The target was a RidA family protein from Roseobacteraceae. Its binding site was a mostly helical surface with adjoining loops, where nonpolar side chains lay among charged and polar ones.

Target sequence: MKINLVDAKGVAPSVGPYSHAVTLDDLVFVSGNVGIDSKAQLVSSNVVDQTMQAFLNIRVVLEASGSKISNIVKTTVFLVDMNDYSAVNAAYATAMEGHAPARSCVAVAALPLGAKVEIEVIARKSA

The starting design was a minibinder of 78 residues: SPGMATAKYDPKTNIYDAKLRDGTTMKLTLEPPDRDYDPNSEDLRLVKVTDEDGRRYLAVMYGIADNTVRVYILEQLN

A model of the two together, with the target as the first chain:
């Protein structure tokens, strides 16, 4: 089994003991992403904006890992307020372009940088 | 490169004047130009847009204020 650490360009640098993604053979494990720009600043206080930006960050990391949105097999959505579920779900569905992988959605006490949403994904490399 | 933009819609020209967070500007038109889209709706729409140089993009758009939309450029198509 071959393990590779992925450091993607075009997203905020990792500032802790984690990689943007790790590949294990053809599997891609993407770190949780919040709605920050490349300077690690939240793009908006609006949870829809944050969801869309989190997916833009995930797209960059997936591309750097040899993968893409349609290759996602599992997502985990972390919310600080479950009342945001419907709005996040609409943004998620649009960002996923109709792709519907396995998913968990849970409420948490807090997220980094005061974010309202965090998303992590597991994908396969593209064929 | 993917990015969040805020765009002001001009109903006289059907142009979305977009400004990315880095200050880059783009003039975008929807594909097709007669597409039934309401820039004042908060509903997210997956759209194709063309810039002034003929570059085509897949994007998500949704209204955030009067004739003002968020635009997320997902990928370049050409």
């Amino acid at each position: 089994m071959k393990i590779n650490l992925v450091d993607a360009k075009g997203v905020a640098p990792s500032v802790g003991p984690y990689s943007h993604a790790v590949t294990l053979d053809d599997l891609v494990f993407v770190s949780g992403n919040v709605g920050i720009d490349s300077k690690a600043q939240l793009v908006s206080s609006n949870v829809v904006d944050q969801t869309m930006q989190a997916f833009l960050n995930i797209r960059v990391v997936l591309e750097a890992s040899g993968s893409k949105i349609s290759n996602i097999v599992k997502t985990t959505v972390f919310l600080v307020d479950m009342n945001d579920y419907s709005a996040v779900n609409a943004a998620y569905a649009t960002a996923m372009e109709g792709h519907a992988p396995a998913r968990s959605c849970v409420a948490v006490a807090a997220l980094p940088l005061g974010a309202k949403v965090e998303i992590e994904v597991i994908a396969r490399k593209s064929a | 490169s993917p990015g969040m933009a805020t765009a002001k819609y001009d109903p006289k020209t059907n142009i979305y004047d977009a400004k990315l967070r880095d200050g880059t500007t783009m003039k975008l038109t929807l594909e097709p130009p007669d597409r039934d889209y309401d820039p004042n709706s908060e509903d997210l729409r997956l759209v194709k847009v063309t810039d002034e140089d003929g570059r085509r993009y897949l994007a998500v758009m949704y209204g955030i204020a009067d004739n003002t939309v968020r635009v997320y450029i997902l990928e370049q198509l050409n």

On the target, the helices presented the nonpolar Val48, Met52, Leu56, Ala91 and Ala95 alongside Asp49, Arg59 and Thr94, while the loops supplied Asp37, Val43 and Glu97. The binder met this surface with side chains from its strands and loops. Each design was made from the best one so far, the incumbent, and compared with it. All structures and changes in binding were computed, not measured, and reflect how a prediction rated each variant's interface.

## Design 1: leucine 74 to alanine

Mutating leucine 74 to alanine, in the binder's sixth strand, weakened the modelled interaction. Leu74 had rested against the target's Arg59, and alanine still did. Since the partner was unchanged, the loss probably came from the smaller side chain covering less of the target's surface. The starting design remained the incumbent.

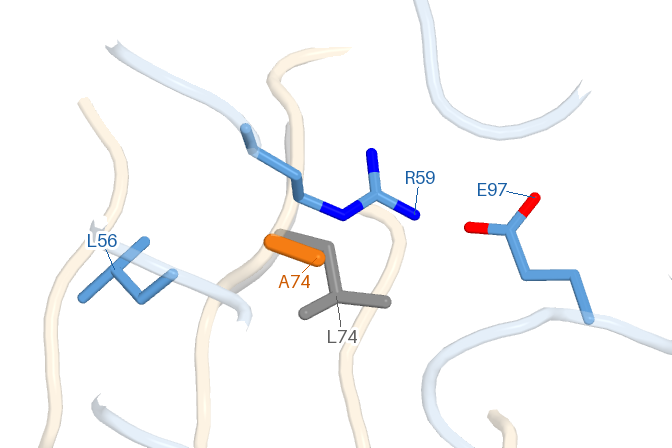
Leucine 74 to alanine, with the old side chain in gray, the new one in orange, and the target's Leu56, Arg59 and Glu97 in blue. These views use one predicted model apiece and draw its polar contacts as dashes; a bond that most other predictions lack is treated as absent in the text.

## Design 2: glutamate 75 to tyrosine

Changing the neighbouring glutamate 75 to tyrosine left the modelled interaction about the same. Glu75 had formed a salt bridge with the target's Arg59, whereas the tyrosine made a hydrogen bond to the target's Glu97. One polar contact may have compensated for the other, and the mutation was not kept.

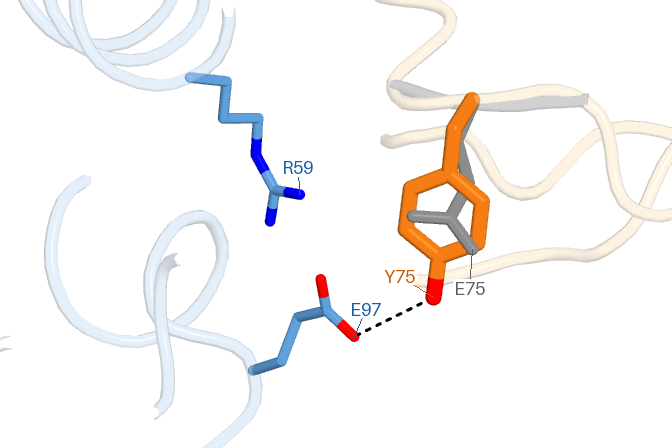
Glutamate 75 to tyrosine, shown with the target's Arg59 and Glu97.

## Design 3: leucine 44 to valine

The modelled interaction got weaker on mutating leucine 44 to valine in a binder loop. Leucine had reached across the target's Val48, Met52, Ala91 and Thr94. The shorter valine kept Ala91 and Thr94 and added a backbone hydrogen bond to the latter, but lost Val48 and Met52. The new bond apparently could not replace that hydrophobic packing, so Leu44 stayed.

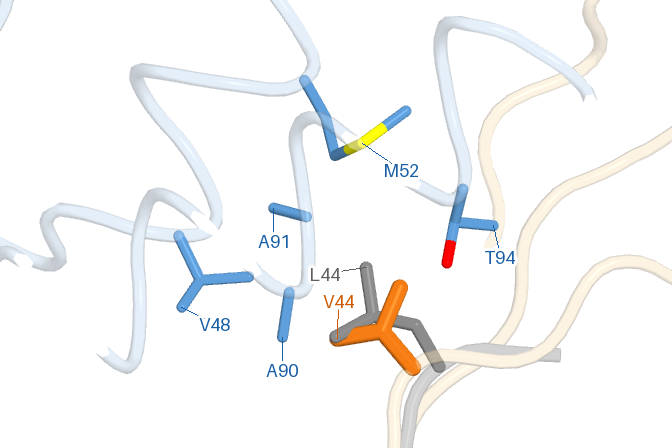
Leucine 44 to valine, beside the target's Val48, Met52, Ala90, Ala91 and Thr94.

## Design 4: arginine 21 to lysine

In another binder loop, mutating arginine 21 to lysine gave a weaker modelled interaction. Arg21 had paired with the target's Asp37 while also lying against Val43 and hydrogen bonding to its backbone. Lysine preserved only the salt bridge, although the binder's Tyr72 gained a hydrogen bond to the target's Asp49. Charge alone seemed insufficient, perhaps because arginine's broad guanidinium group can serve several partners at once.

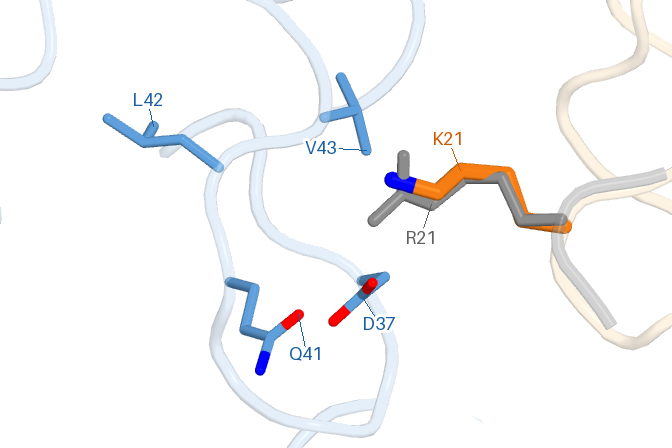
Arginine 21 to lysine, with the target's Asp37, Gln41, Leu42 and Val43.

## Design 5: proline 2 to leucine

Near the binder's amino terminus, proline 2 to leucine made no appreciable difference to the modelled interaction. This loop proline had only grazed the target's Leu56, and leucine found no lasting contact. The position appeared too peripheral for a larger hydrophobic side chain to matter, and the incumbent stood.

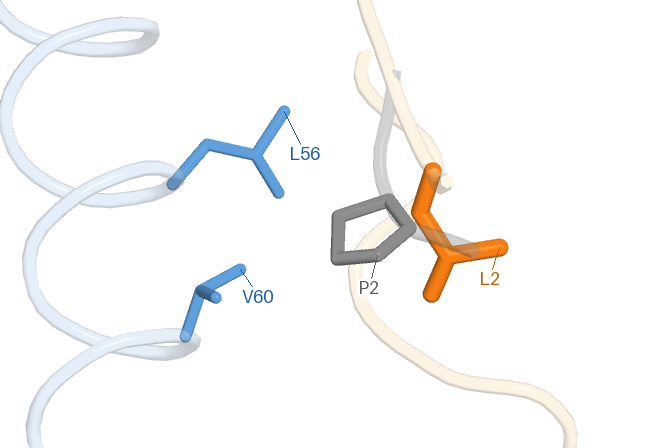
Proline 2 to leucine, shown with the target's Leu56 and Val60.

## Design 6: tyrosine 62 to phenylalanine

The modelled interaction held roughly steady with tyrosine 62 to phenylalanine, in the binder's fifth strand. Both rings lay against the target's Val48, but removing the hydroxyl removed a hydrogen bond to the target's Asp49. The binder's Tyr72 meanwhile gained a hydrogen bond to that aspartate. Either the original bond contributed little or the new one offset its loss. The mutation was not carried forward.

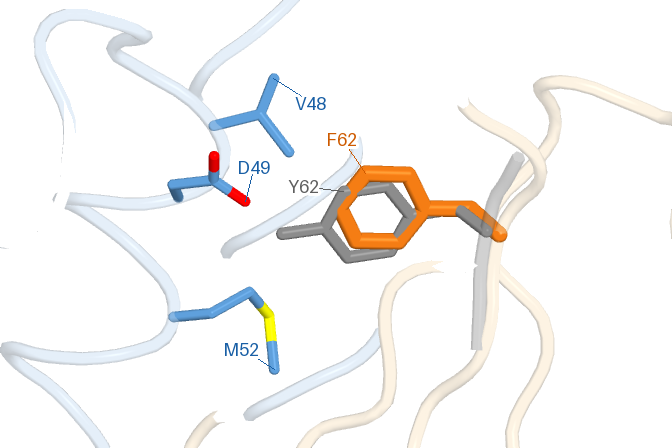
Tyrosine 62 to phenylalanine, with the target's Val48, Asp49 and Met52.

## Design 7: arginine 21 to tyrosine

Mutating the binder's loop residue arginine 21 to tyrosine weakened the modelled interaction. The ring leaned on the target's Asp37, but the salt bridge was gone, as were the packing and backbone hydrogen bond with the target's Val43. Together with the lysine result, this suggested that the target loop favored a side chain able to engage both Asp37 and Val43. Arg21 was retained.

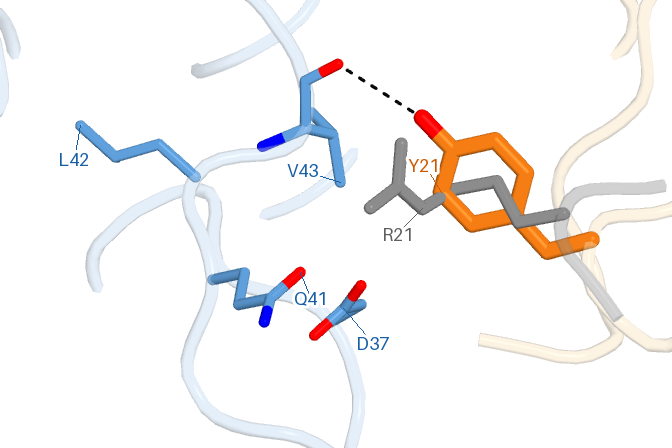
Arginine 21 to tyrosine, beside the target's Asp37, Gln41, Leu42 and Val43.

## Design 8: valine 60 to glutamine

With valine 60 to glutamine, in the binder's fifth strand, the modelled interaction became far weaker. Valine had sat against the target's Met52 and Thr94. The variant could not be placed reliably on the target, so its contacts were unknown. A longer, polar side chain plausibly fitted badly in a snug, largely nonpolar spot, where its amide would shed water without finding good partners.

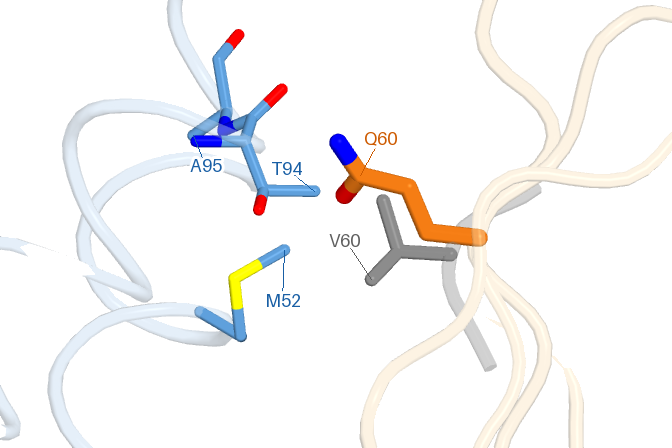
Valine 60 to glutamine in the binder, with the target's Met52, Thr94 and Ala95.

## Design 9: glycine 3 to tryptophan

Changing glycine 3 to tryptophan in the binder's first strand greatly weakened the modelled interaction. Glycine had made only glancing contact with the target's Leu56, and the variant had no dependable binding arrangement. There may have been no room for an indole ring, or the strand may have needed glycine's backbone freedom. The starting design was still the incumbent.

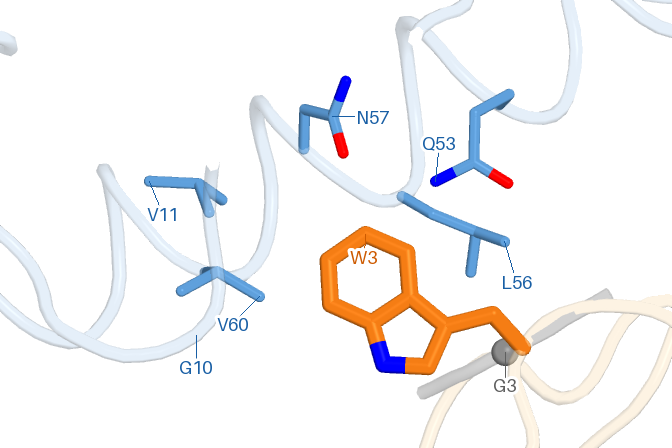
Glycine 3 to tryptophan, with the target's Gly10, Val11, Gln53, Leu56, Asn57 and Val60.

## Design 10: arginine 70 to asparagine

Arginine 70 to asparagine, in the binder's sixth strand, produced a weaker modelled interaction. A salt bridge with the target's Asp49 became a hydrogen bond from a neutral side chain. Elsewhere, the binder's Arg21 gained packing against the target's Asp37, and its Tyr72 lost contact with the target's Gln53. Leaving Asp49 without a positive partner was the likeliest cost, and the mutation was dropped.

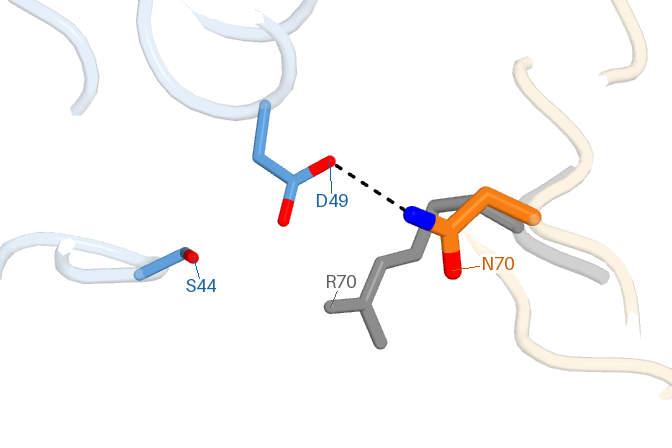
Arginine 70 to asparagine, shown with the target's Ser44 and Asp49.

## Design 11: tyrosine 62 to arginine

Mutating tyrosine 62 to arginine, in the binder's fifth strand, made the modelled interaction far stronger. Arginine kept the contact with the target's Val48 and replaced the hydrogen bond to Asp49 with a salt bridge. Its hydrocarbon stem and charged tip probably suited these adjacent nonpolar and acidic residues better than either aromatic ring had.

The surroundings also shifted. The binder's Met4 gained contact with the target's Asp49, and its Tyr72 exchanged a hydrogen bond to that residue's backbone for one to its side chain. Tyr72 also lost its packing with the target's Gln53, as did the binder's Leu44 with the target's Met52. This design became the incumbent, carrying Arg62 forward.

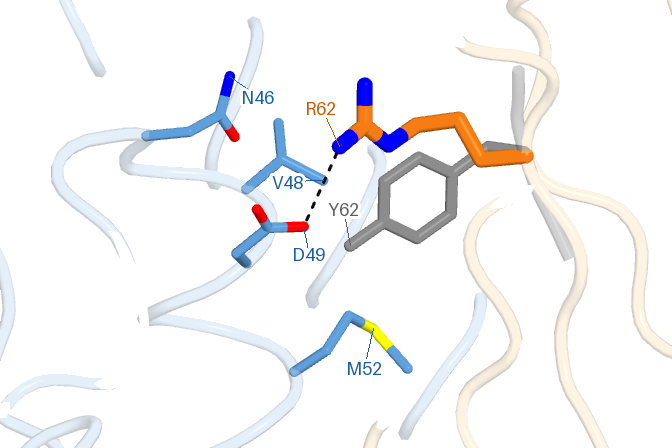
Tyrosine 62 to arginine, with the target's Asn46, Val48, Asp49 and Met52.

## Design 12: leucine 74 to phenylalanine

Leucine 74 to phenylalanine, in the binder's sixth strand, left the modelled interaction essentially unchanged. In the incumbent, leucine touched the target's Leu56 and Arg59, and the ring extended this to Met52 and Ala95. The contacts did not explain why the wider coverage brought no benefit. Phenylalanine was not adopted.

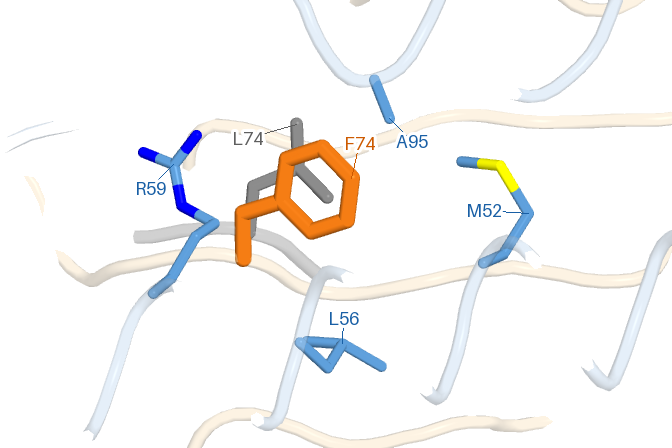
Leucine 74 to phenylalanine, beside the target's Met52, Leu56, Arg59 and Ala95.

## Design 13: isoleucine 73 to tyrosine

On the same binder strand, isoleucine 73 to tyrosine made the modelled interaction much weaker. Isoleucine had only brushed the target's Leu56, while tyrosine packed against it, so the contacts alone did not account for the loss. Isoleucine favors strand conformations and may have been supporting the binder's own structure. It stayed in place.

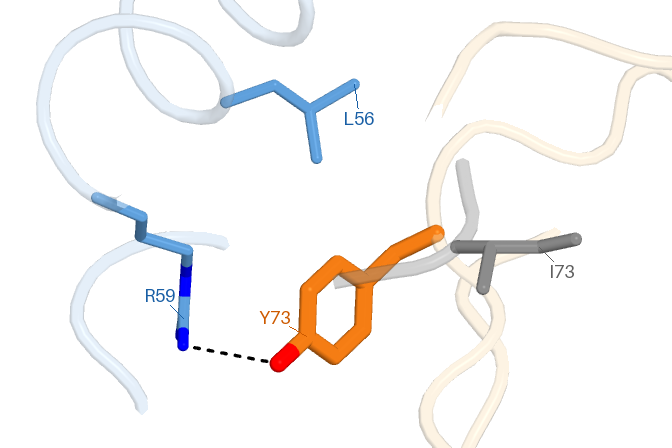
Isoleucine 73 to tyrosine, shown with the target's Leu56 and Arg59.

## Design 14: arginine 70 to methionine

After the mutation of arginine 70 to methionine in the binder's sixth strand, the modelled interaction was about as strong as before. Arginine had packed against the target's Asp49 and formed a salt bridge with it, whereas methionine hardly reached it. Arg62 may now have supplied the charge that was missing in the asparagine design, although both the replacement and the background differed between those designs. The incumbent kept Arg70.

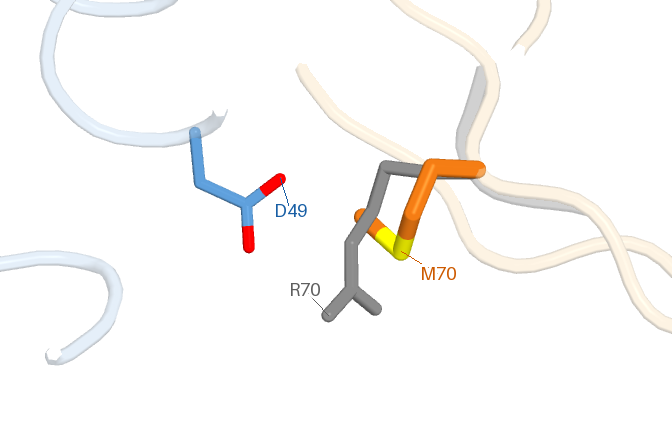
Arginine 70 to methionine, with the target's Asp49.

## Design 15: isoleucine 73 to glutamate

Changing isoleucine 73 to glutamate, also in the sixth strand, sharply weakened the modelled interaction. Where isoleucine had lightly touched the target's Leu56, the variant gave no trustworthy placement from which to read contacts. With both an aromatic and a charged replacement faring badly, a structural role for the binder's Ile73 seemed more likely, and it was retained.

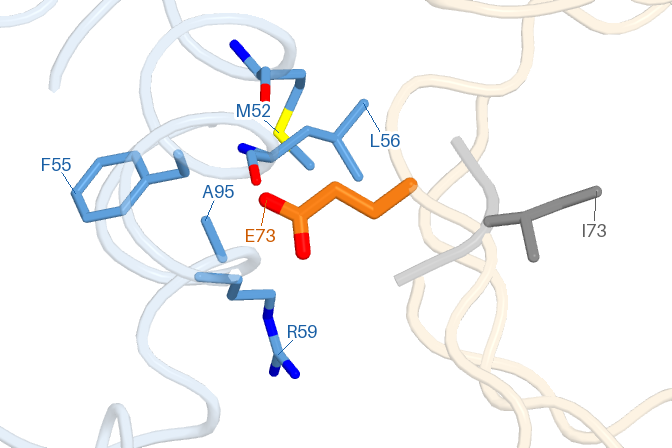
Isoleucine 73 to glutamate, laid onto the incumbent's pose, with the target's Met52, Phe55, Leu56, Arg59 and Ala95.

## Design 16: leucine 74 to methionine

With leucine 74 to methionine in the binder's sixth strand, the modelled interaction got stronger. Methionine preserved leucine's contacts with the target's Leu56 and Arg59 and also reached Ala95. Phenylalanine had reached Ala95 without benefit, so that contact alone was an incomplete explanation. A flexible, unbranched chain may have settled more comfortably than the rigid ring while filling space that alanine could not. This design became the incumbent.

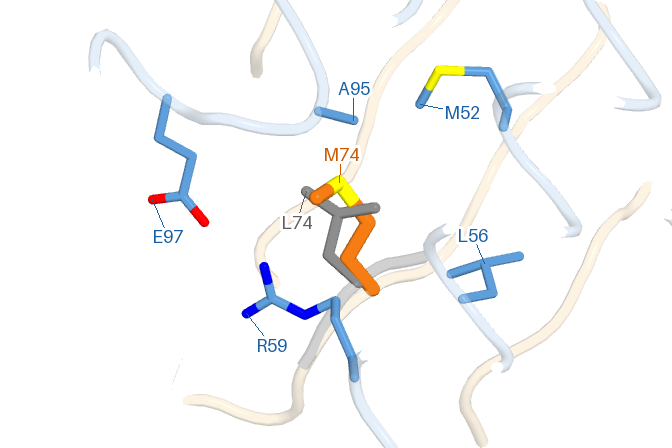
Leucine 74 to methionine, with the target's Met52, Leu56, Arg59, Ala95 and Glu97.

## The resulting design and the target's preferences

Design 16 was the best overall, combining tyrosine 62 to arginine with leucine 74 to methionine. Its modelled interaction was far stronger than that of the starting design, and its interface was predicted with confidence.

Final sequence: SPGMATAKYDPKTNIYDAKLRDGTTMKLTLEPPDRDYDPNSEDLRLVKVTDEDGRRYLAVMRGIADNTVRVYIMEQLN

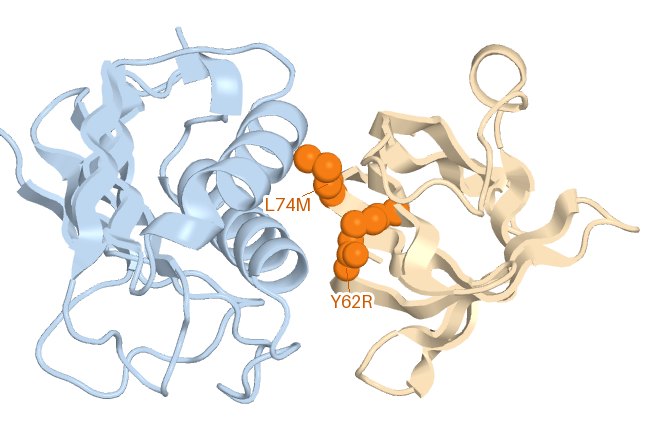
The whole final complex, with the target in pale blue, the binder in pale orange, and the mutated side chains Arg62 and Met74 as orange spheres.

The predictions favored arginine opposite the target's aspartates. The binder's Arg62 paired with the target's Asp49 while covering Val48, supported at Asp49 by the binder's Met4, Arg70 and Tyr72. Position 70 tolerated methionine with Arg62 present, whereas asparagine was unfavorable in its absence. At the target's Asp37 and Val43, neither lysine nor tyrosine could stand in for Arg21. The salt bridge from the binder's Glu75 to the target's Arg59 appeared more replaceable.

Across the target's helices, the predictions favored hydrophobic binder side chains of well-matched size: Leu44 reaching Val48, Val60 against Met52 and Thr94, and Met74 spanning Leu56, Arg59 and Ala95. They argued against shortening binder positions 44 or 74, putting polar glutamine at 60, or adding tryptophan's bulk at 3. They also favored leaving Ile73 alone, even though it made little contact with the target.